How does a binder grip a strand that mixes greasy side chains, exposed backbone and acidic residues? That is the problem posed by residues 42 to 47 and their surroundings in the target, a dinitrogenase iron-molybdenum cofactor biosynthesis domain-containing protein from Methanobacterium.

Target: MGDDQIKNILFPTEDEMGLNSPICPHFGKTPYLTLLKVEDDIIMDLKVFETQGRHAGGHATAAEVVLINDGDVVICGNLGGKAVEILGNGGVQVFSGANGTVSQAFHQWKNEDLKPGSLEPCTEGHH

Starting nanobody: DVQLQESGGGSVQAGGSLTLSCTASGLDLSSRIVGWYRQAPGKERELIATILEGDITDYKDSVQGRFIITRDNTGDNTKSTVTLQMNRLKPEDTAVYYCNTHPVGSDVQTWGQGTRVTVSS

Backbone model:
């Protein structure tokens, strides 16, 4: 029943201000991930997680947090090749080129204004 | 036991407006996620509007711009009311409307009994 209707969408974010949080441009160094639980493209819940970027050593990486929380989609600004591989192997769809707040990036994704970027390695080094 | 009660349903001509209310007993809605769902005859129940902590809202495309969800937390948190203002109603809005609530990050949902809305062409 809920598989096609419910998605967990994660955003790397600079802070923990929910929908108003700015997208962290570097997925691998993000201090937080913001999760939107979405049913039929409507936000039904929101959670914020700290990541290894916030607390180096002993904490989960951003990619691990996505996988542990059953992430379906990641919406980000820029994403390194290792993260692409980890997320892709976990069945996570990645969209890149997002900017602004979580709210703005989510709206961009709903309107199909973001490009899938999940399988092309980034030349900017491994973020 | 916690209960939600919807009110404000009824019959209206296309183009008209209705206001639905969701009230709770034994539960503080002011800090919870509240959603409005609807179930049209022969169809599956669908989420159409949510109000999150901090009064952040989201809407299904089919109701965006016509429906407005609000929460009144003034004065008495034990009597918080969530309202769905439905404007420019269409026959396809005919359904039983349910309010639903859950704590942030919880799968534990509380449902109302539903209120029927009929929109005539």
């Amino acid at each position: 029943m809920g598989d096609d209707q419910i998605k967990n969408i994660l955003f790397p974010t600079e802070d923990e201000m929910g929908l108003n949080s700015p997208i962290c441009p570097h997925f691998g160094k993000t201090p937080y991930l913001t999760l939107l639980k979405v049913e039929d493209d409507i936000i039904m819940d929101l959670k914020v997680f700290e990541t290894q970027g916030r607390h180096a050593g002993g904490h989960a990486t951003a990619a691990e947090v996505v996988l542990i929380n059953d992430g379906d989609v990641v919406i980000c600004g820029n994403l390194g090749g290792k993260a692409v591989e980890i997320l892709g192997n976990g069945g996570v769809q990645v969209f890149s080129g997002a900017n602004g707040t979580v709210s703005q990036a989510f709206h961009q994704w709903k309107n199909e204004d973001l490009k899938p970027g999940s399988l092309e390695p980034c030349t900017e080094g491994h973020h | 036991d916690v209960q939600l009660q919807e009110s404000g349903g009824g019959s209206v001509q296309a183009g008209g407006s209705l206001t639905l209310s969701c009230t709770a007993s034994g539960l503080d809605l002011s800090s919870r996620i509240v959603g409005w769902y609807r179930q049209a005859p022969g169809k599956e129940r669908e989420l159409i509007a949510t109000i999150l902590e901090g009064d952040i809202t989201d809407y299904k495309d089919s109701v965006q711009g016509r429906f407005i969800i609000t929460r009144d937390n003034t004065g008495d948190n034990t009597k918080s009311t969530v309202t769905l203002q439905m404007n420019r109603l269409k026959p396809e809005d005919t359904a039983v409307y349910y309010c639903n609530t859950h704590p942030v990050g919880s799968d534990v949902q509380t449902w109302g009994q539903g209120t029927r809305v009929t929109v005539s062409s």

All structures and binding effects here are computed and await experimental confirmation. Numbering is sequential along each chain, and swapped residues always belong to the binder. The baseline is the best design so far.

## Variant 1

Problem: Tyr59 grazes target Ile42, and Ser106 grazes target Asp45. Is p.Tyr59Asp + p.Ser106Gly a weaker or stronger partner?

Solution: Neither, by prediction, so the baseline stays. Both contacts remain marginal, suggesting that these side chains contribute little.

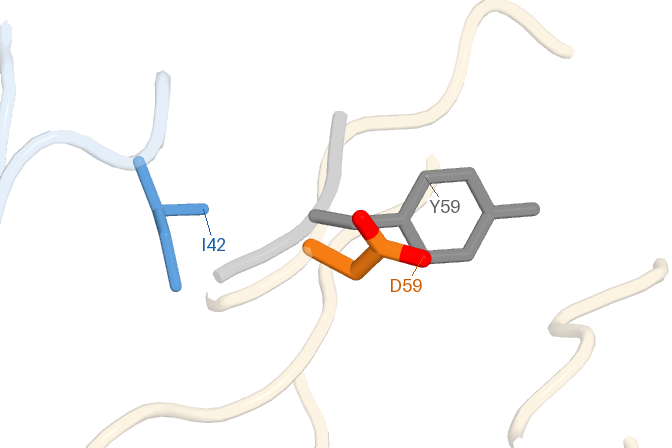
p.Tyr59Asp beside Ile42, with the old side chain gray, the new one orange and target residues blue. Here and below, any dashes link polar atoms that lie close in one sampled model; the text counts only contacts that most of the models share.

## Variant 2

Problem: In CDR2, Leu52 rests against target Ile43 and Met44. Asp58 touches target Ile42 and Ile43, hydrogen-bonding to the latter's backbone. Does p.Leu52Lys + p.Asp58Tyr improve complementarity?

Solution: No, predicted binding worsens sharply, and no reliable pose emerges. A charge among greasy neighbours or the loss of the backbone bond could be responsible.

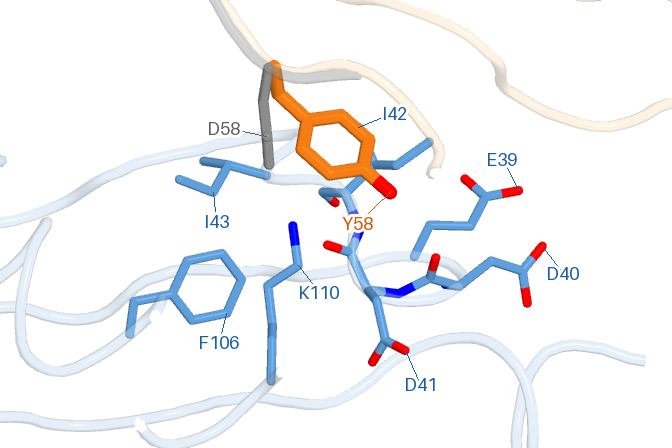
p.Asp58Tyr laid onto the earlier pose, near target Ile42 and Ile43.

## Variant 3

Problem: Leu52 meets target Ile43 and Met44, while Gly54 has no steady partner. Evaluate p.Leu52Phe + p.Gly54Phe.

Solution: It probably outperforms the baseline, and replaces it. Phe52 covers target Leu19 and Ile43, and Phe54 brushes target Met17 and Asn20. The rings plausibly bury more nonpolar surface. Binder Lys60 also gains a salt bridge to target Asp40, although binder Asp61 approaches the like-charged target Asp41.

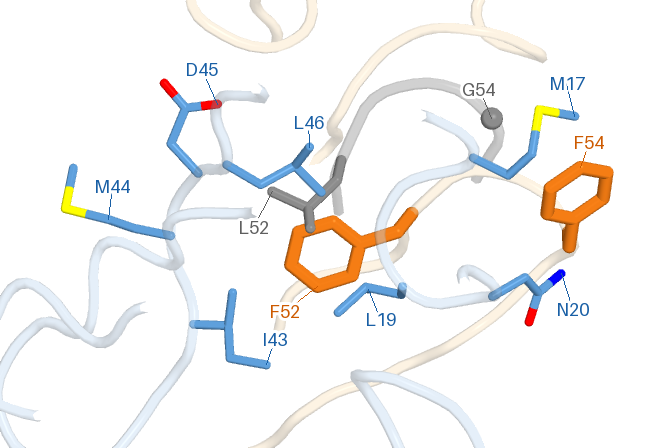
p.Leu52Phe + p.Gly54Phe with target Met17, Leu19, Asn20 and Ile43.

## Variant 4

Problem: Phe52 covers target Leu19 and Ile43, and Asp58 bonds to the Ile43 backbone. Is p.Phe52Leu + p.Asp58Ser a weaker or stronger partner?

Solution: Weaker, the prediction says. Ser58 preserves the bond, but Leu52 misses target Leu19, which points tentatively to the lost ring.

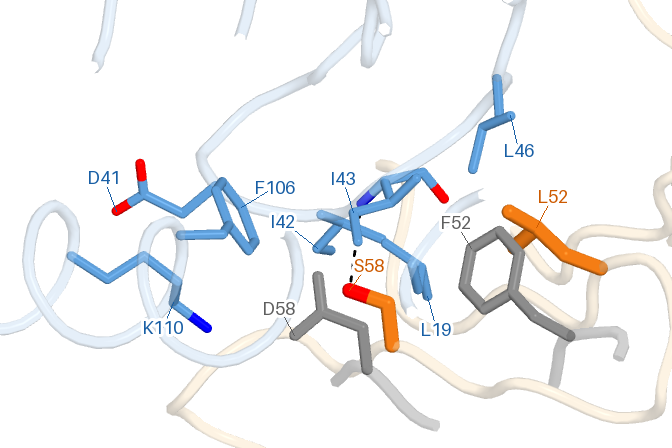
p.Phe52Leu + p.Asp58Ser with target Leu19, Ile42 and Ile43.

## Variant 5

Problem: Asp28 in CDR1 has no steady partner, and Phe54 brushes target Met17 and Asn20. Does p.Asp28Thr + p.Phe54Tyr improve complementarity?

Solution: No, predicted binding worsens. Thr28 stays clear of the target and Tyr54 brushes the same pair, so the contacts leave this unexplained.

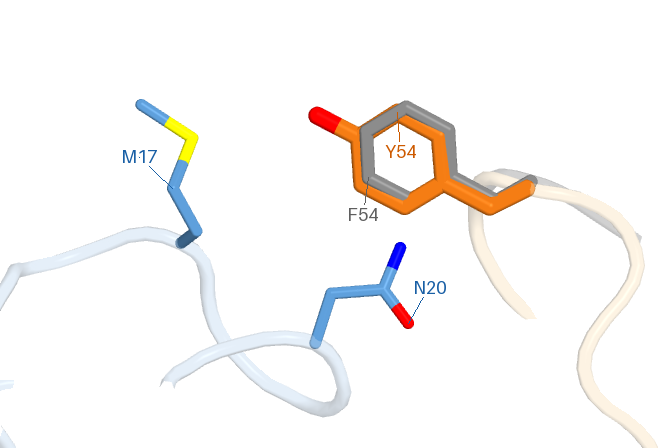
p.Phe54Tyr beside target Met17 and Asn20.

## Variant 6

Problem: Asp58 holds the target's Ile43 backbone, while Tyr59 skims target Ile42 and Lys110. Evaluate p.Asp58Glu + p.Tyr59Ser.

Solution: It probably falls far below the baseline, and its pose is uncertain. Glutamate keeps the charge, but may be too long for the backbone bond. Ser59 could also contribute.

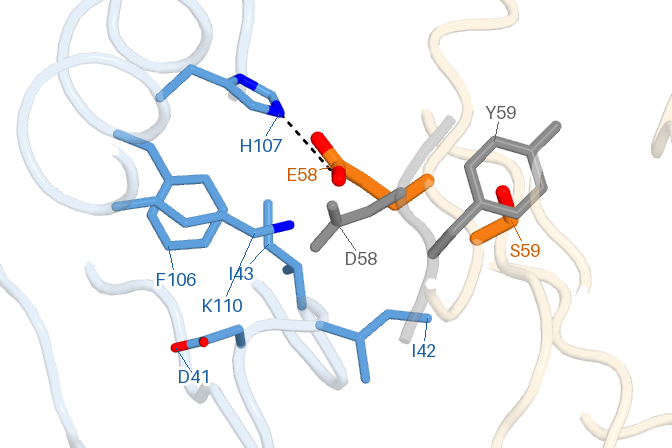
p.Asp58Glu + p.Tyr59Ser near target Ile42, Ile43 and Lys110.

## Variant 7

Problem: Thr50 hydrogen-bonds to the target's Ile43 backbone, and Val104 in CDR3 touches target Leu46. Is p.Thr50Val + p.Val104Ala a weaker or stronger partner?

Solution: Stronger, by prediction, and it becomes the baseline. Val50 gives up the bond and nestles against target Ile42, while Ala104 still reaches target Leu46. A methyl may suit this greasy spot better than a hydroxyl, though neither swap is tested alone.

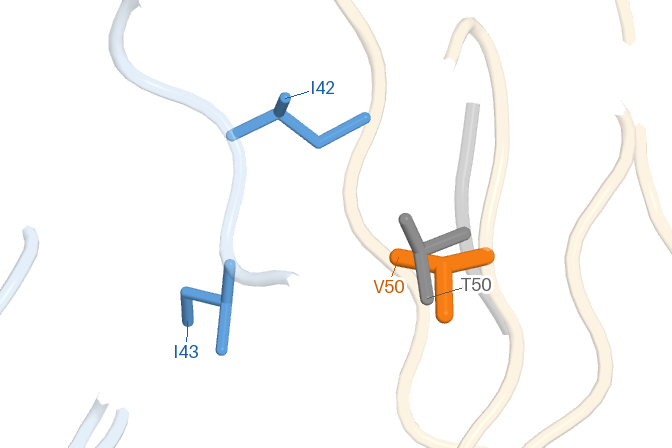
p.Thr50Val beside target Ile42 and Ile43.

## Variant 8

Problem: Ile56 lies against target Leu19 and Asn20, and Asp58 holds the Ile43 backbone. Does p.Ile56Val + p.Asp58Tyr improve complementarity?

Solution: No, predicted binding is much worse, with no dependable pose. Tyr58 has now accompanied this result twice, suggesting that its ring fits poorly, though shortening Ile56 may also cost packing.

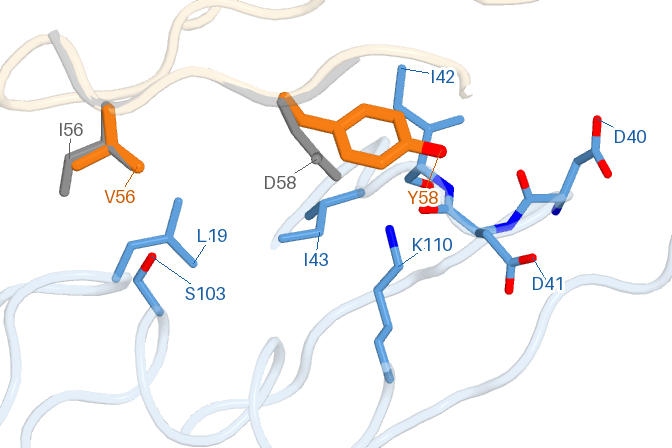
p.Ile56Val + p.Asp58Tyr laid onto the earlier pose, near target Leu19, Ile42 and Ile43.

## Variant 9

Problem: Phe52 now spans target Leu19, Ile43 and Leu46, and Phe54 rests on target Met17 and Asn20. Evaluate p.Phe52Leu + p.Phe54Tyr.

Solution: It probably underperforms the baseline badly. Leu52 touches only target Ile43 and Met44, Tyr54 has no steady contact, and binder Gly105 loses its backbone bond to target Leu46. The interface seems to loosen beyond the swapped positions.

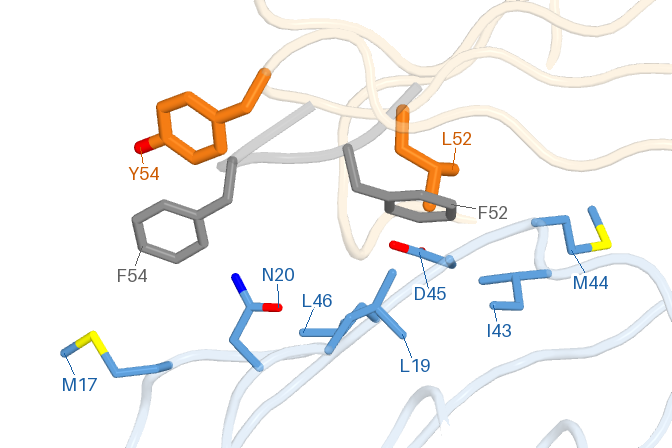
p.Phe52Leu + p.Phe54Tyr with target Met17, Leu19, Ile43 and Leu46.

## Variant 10

Problem: Ile33 in CDR1 touches target Asp45, and the Gly105 backbone in CDR3 bonds to target Asp45 and Leu46. Is p.Ile33Phe + p.Gly105Trp a weaker or stronger partner?

Solution: It is predicted to be much weaker. Phe33 meets target Met44, and Trp105 spreads over target Leu35, Lys37 and residues 45 to 47. Yet the Leu46 bond disappears, as do contacts of binder Phe52 and Phe54. The added bulk may shift the binder.

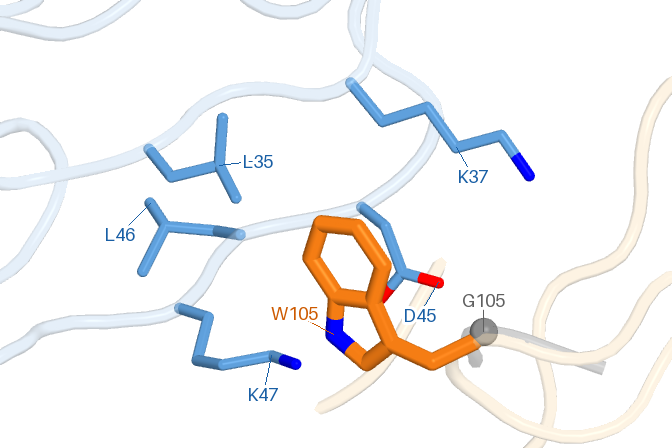
p.Gly105Trp, with the old binder laid onto the new pose, near target Leu35, Lys37, Asp45 and Leu46.

## Variant 11

Problem: Phe52 spans target Leu19, Ile43 and Leu46, while Tyr59 grazes target Ile42. Does p.Phe52Pro + p.Tyr59Gly improve complementarity?

Solution: No, predicted binding drops steeply and the pose is unresolved. Proline lacks the aromatic ring's reach, and either swap might distort CDR2.

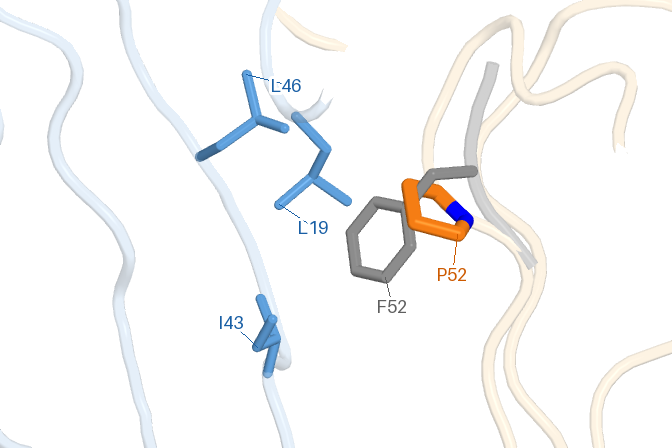
p.Phe52Pro laid onto the earlier pose, near target Leu19, Ile43 and Leu46.

## Variant 12

Problem: Asp58 touches target Ile42 and bonds to the Ile43 backbone, while Tyr59 grazes Ile42. Evaluate p.Asp58Glu + p.Tyr59Asp.

Solution: It probably underperforms the baseline. Glu58 trades the backbone bond for one to target His107 and leaves Ile42, which Asp59 still grazes. Since Asp59 appears tolerated in variant 1, glutamate's length is the likelier cause.

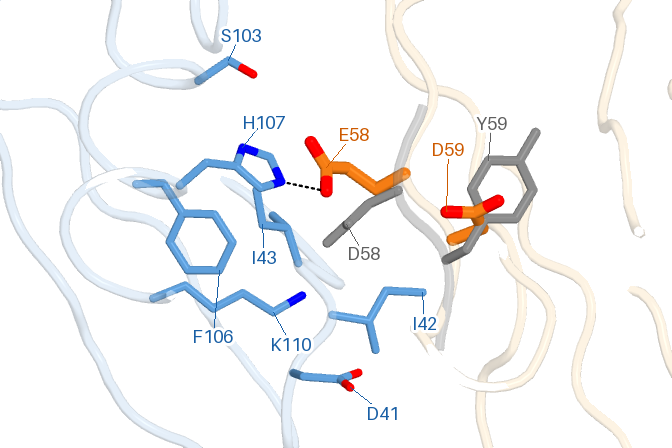
p.Asp58Glu + p.Tyr59Asp with target Ile42, Ile43 and His107.

## Variant 13

Problem: Asp58 holds the target's Ile43 backbone, and Tyr59 skims target Ile42. Is p.Asp58Thr + p.Tyr59Leu a weaker or stronger partner?

Solution: Far weaker, by prediction, with no trustworthy pose. Branched threonine may fit where the bond forms less easily than aspartate or serine, but Leu59 cannot be excluded.

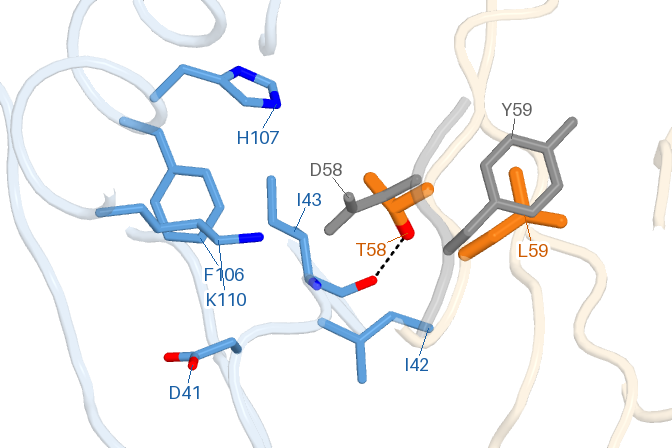
p.Asp58Thr + p.Tyr59Leu near target Ile42 and Ile43.

## Variant 14

Problem: Ile56 lies against target Leu19 and Asn20, and Ser106 grazes target Asp45. Does p.Ile56Tyr + p.Ser106Thr improve complementarity?

Solution: No, predicted binding worsens greatly. Tyr56 keeps both partners, reaches target Ser103 and hydrogen-bonds to Asn20, while Thr106 stays peripheral. These contacts do not account for the decline.

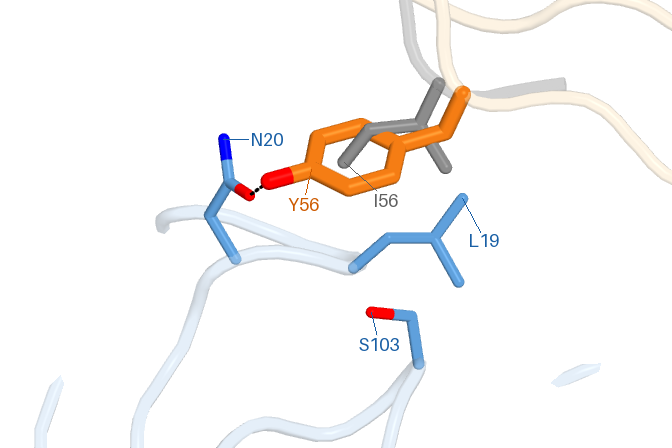
p.Ile56Tyr with target Leu19, Asn20 and Ser103.

## Variant 15

Problem: Phe52 and Phe54 together cover target Met17, Leu19, Asn20, Ile43 and Leu46. Evaluate p.Phe52Leu + p.Phe54Gly.

Solution: It probably falls well short of the baseline. Leu52 touches only target Met44, Gly54 has no steady partner, and binder Gly105 loses its bond to target Leu46. Undoing variant 3 thus supports the value of the rings as a pair.

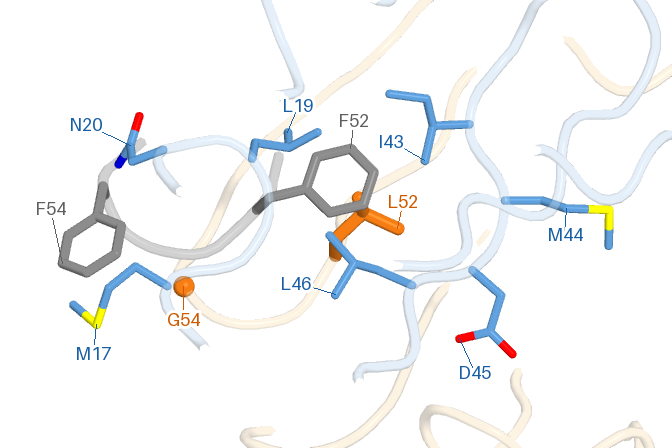
p.Phe52Leu + p.Phe54Gly with target Met17, Leu19, Met44 and Leu46.

## The design and its target

The best design is variant 7, carrying p.Thr50Val + p.Leu52Phe + p.Gly54Phe + p.Val104Ala. It is predicted to bind far better than the starting nanobody, with moderate confidence in its interface.

Final sequence: DVQLQESGGGSVQAGGSLTLSCTASGLDLSSRIVGWYRQAPGKERELIAVIFEFDITDYKDSVQGRFIITRDNTGDNTKSTVTLQMNRLKPEDTAVYYCNTHPAGSDVQTWGQGTRVTVSS

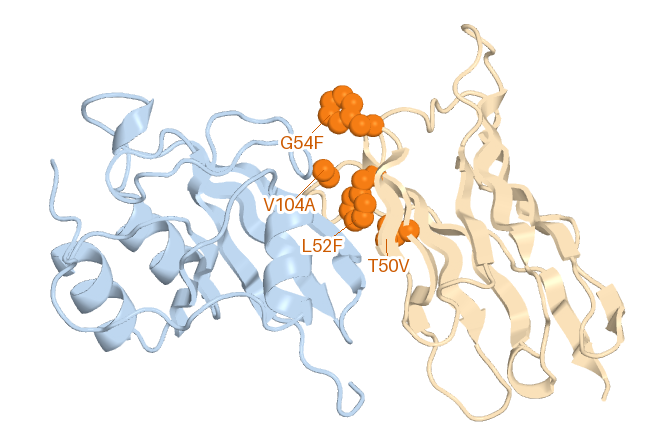
The final complex, with the target pale blue, the binder pale orange and changed side chains as orange spheres.

The predictions favor nonpolar cover from CDR2: Val50 on target Ile42, Phe52 across target Leu19, Ile43 and Leu46, Phe54 on target Met17 and Asn20, and Ile56 on target Leu19 and Asn20. They also favor short Asp58 bonding to the target's Ile43 backbone, small Ala104 and Gly105 along target Asp45 and Leu46, and Lys60 paired with target Asp40.

They disfavor designs with smaller or charged residues at binder position 52, tyrosine at 54 or 56, replacements for Asp58, or added bulk at 33 and 105. Because every swap comes paired with another, these individual preferences remain inferences.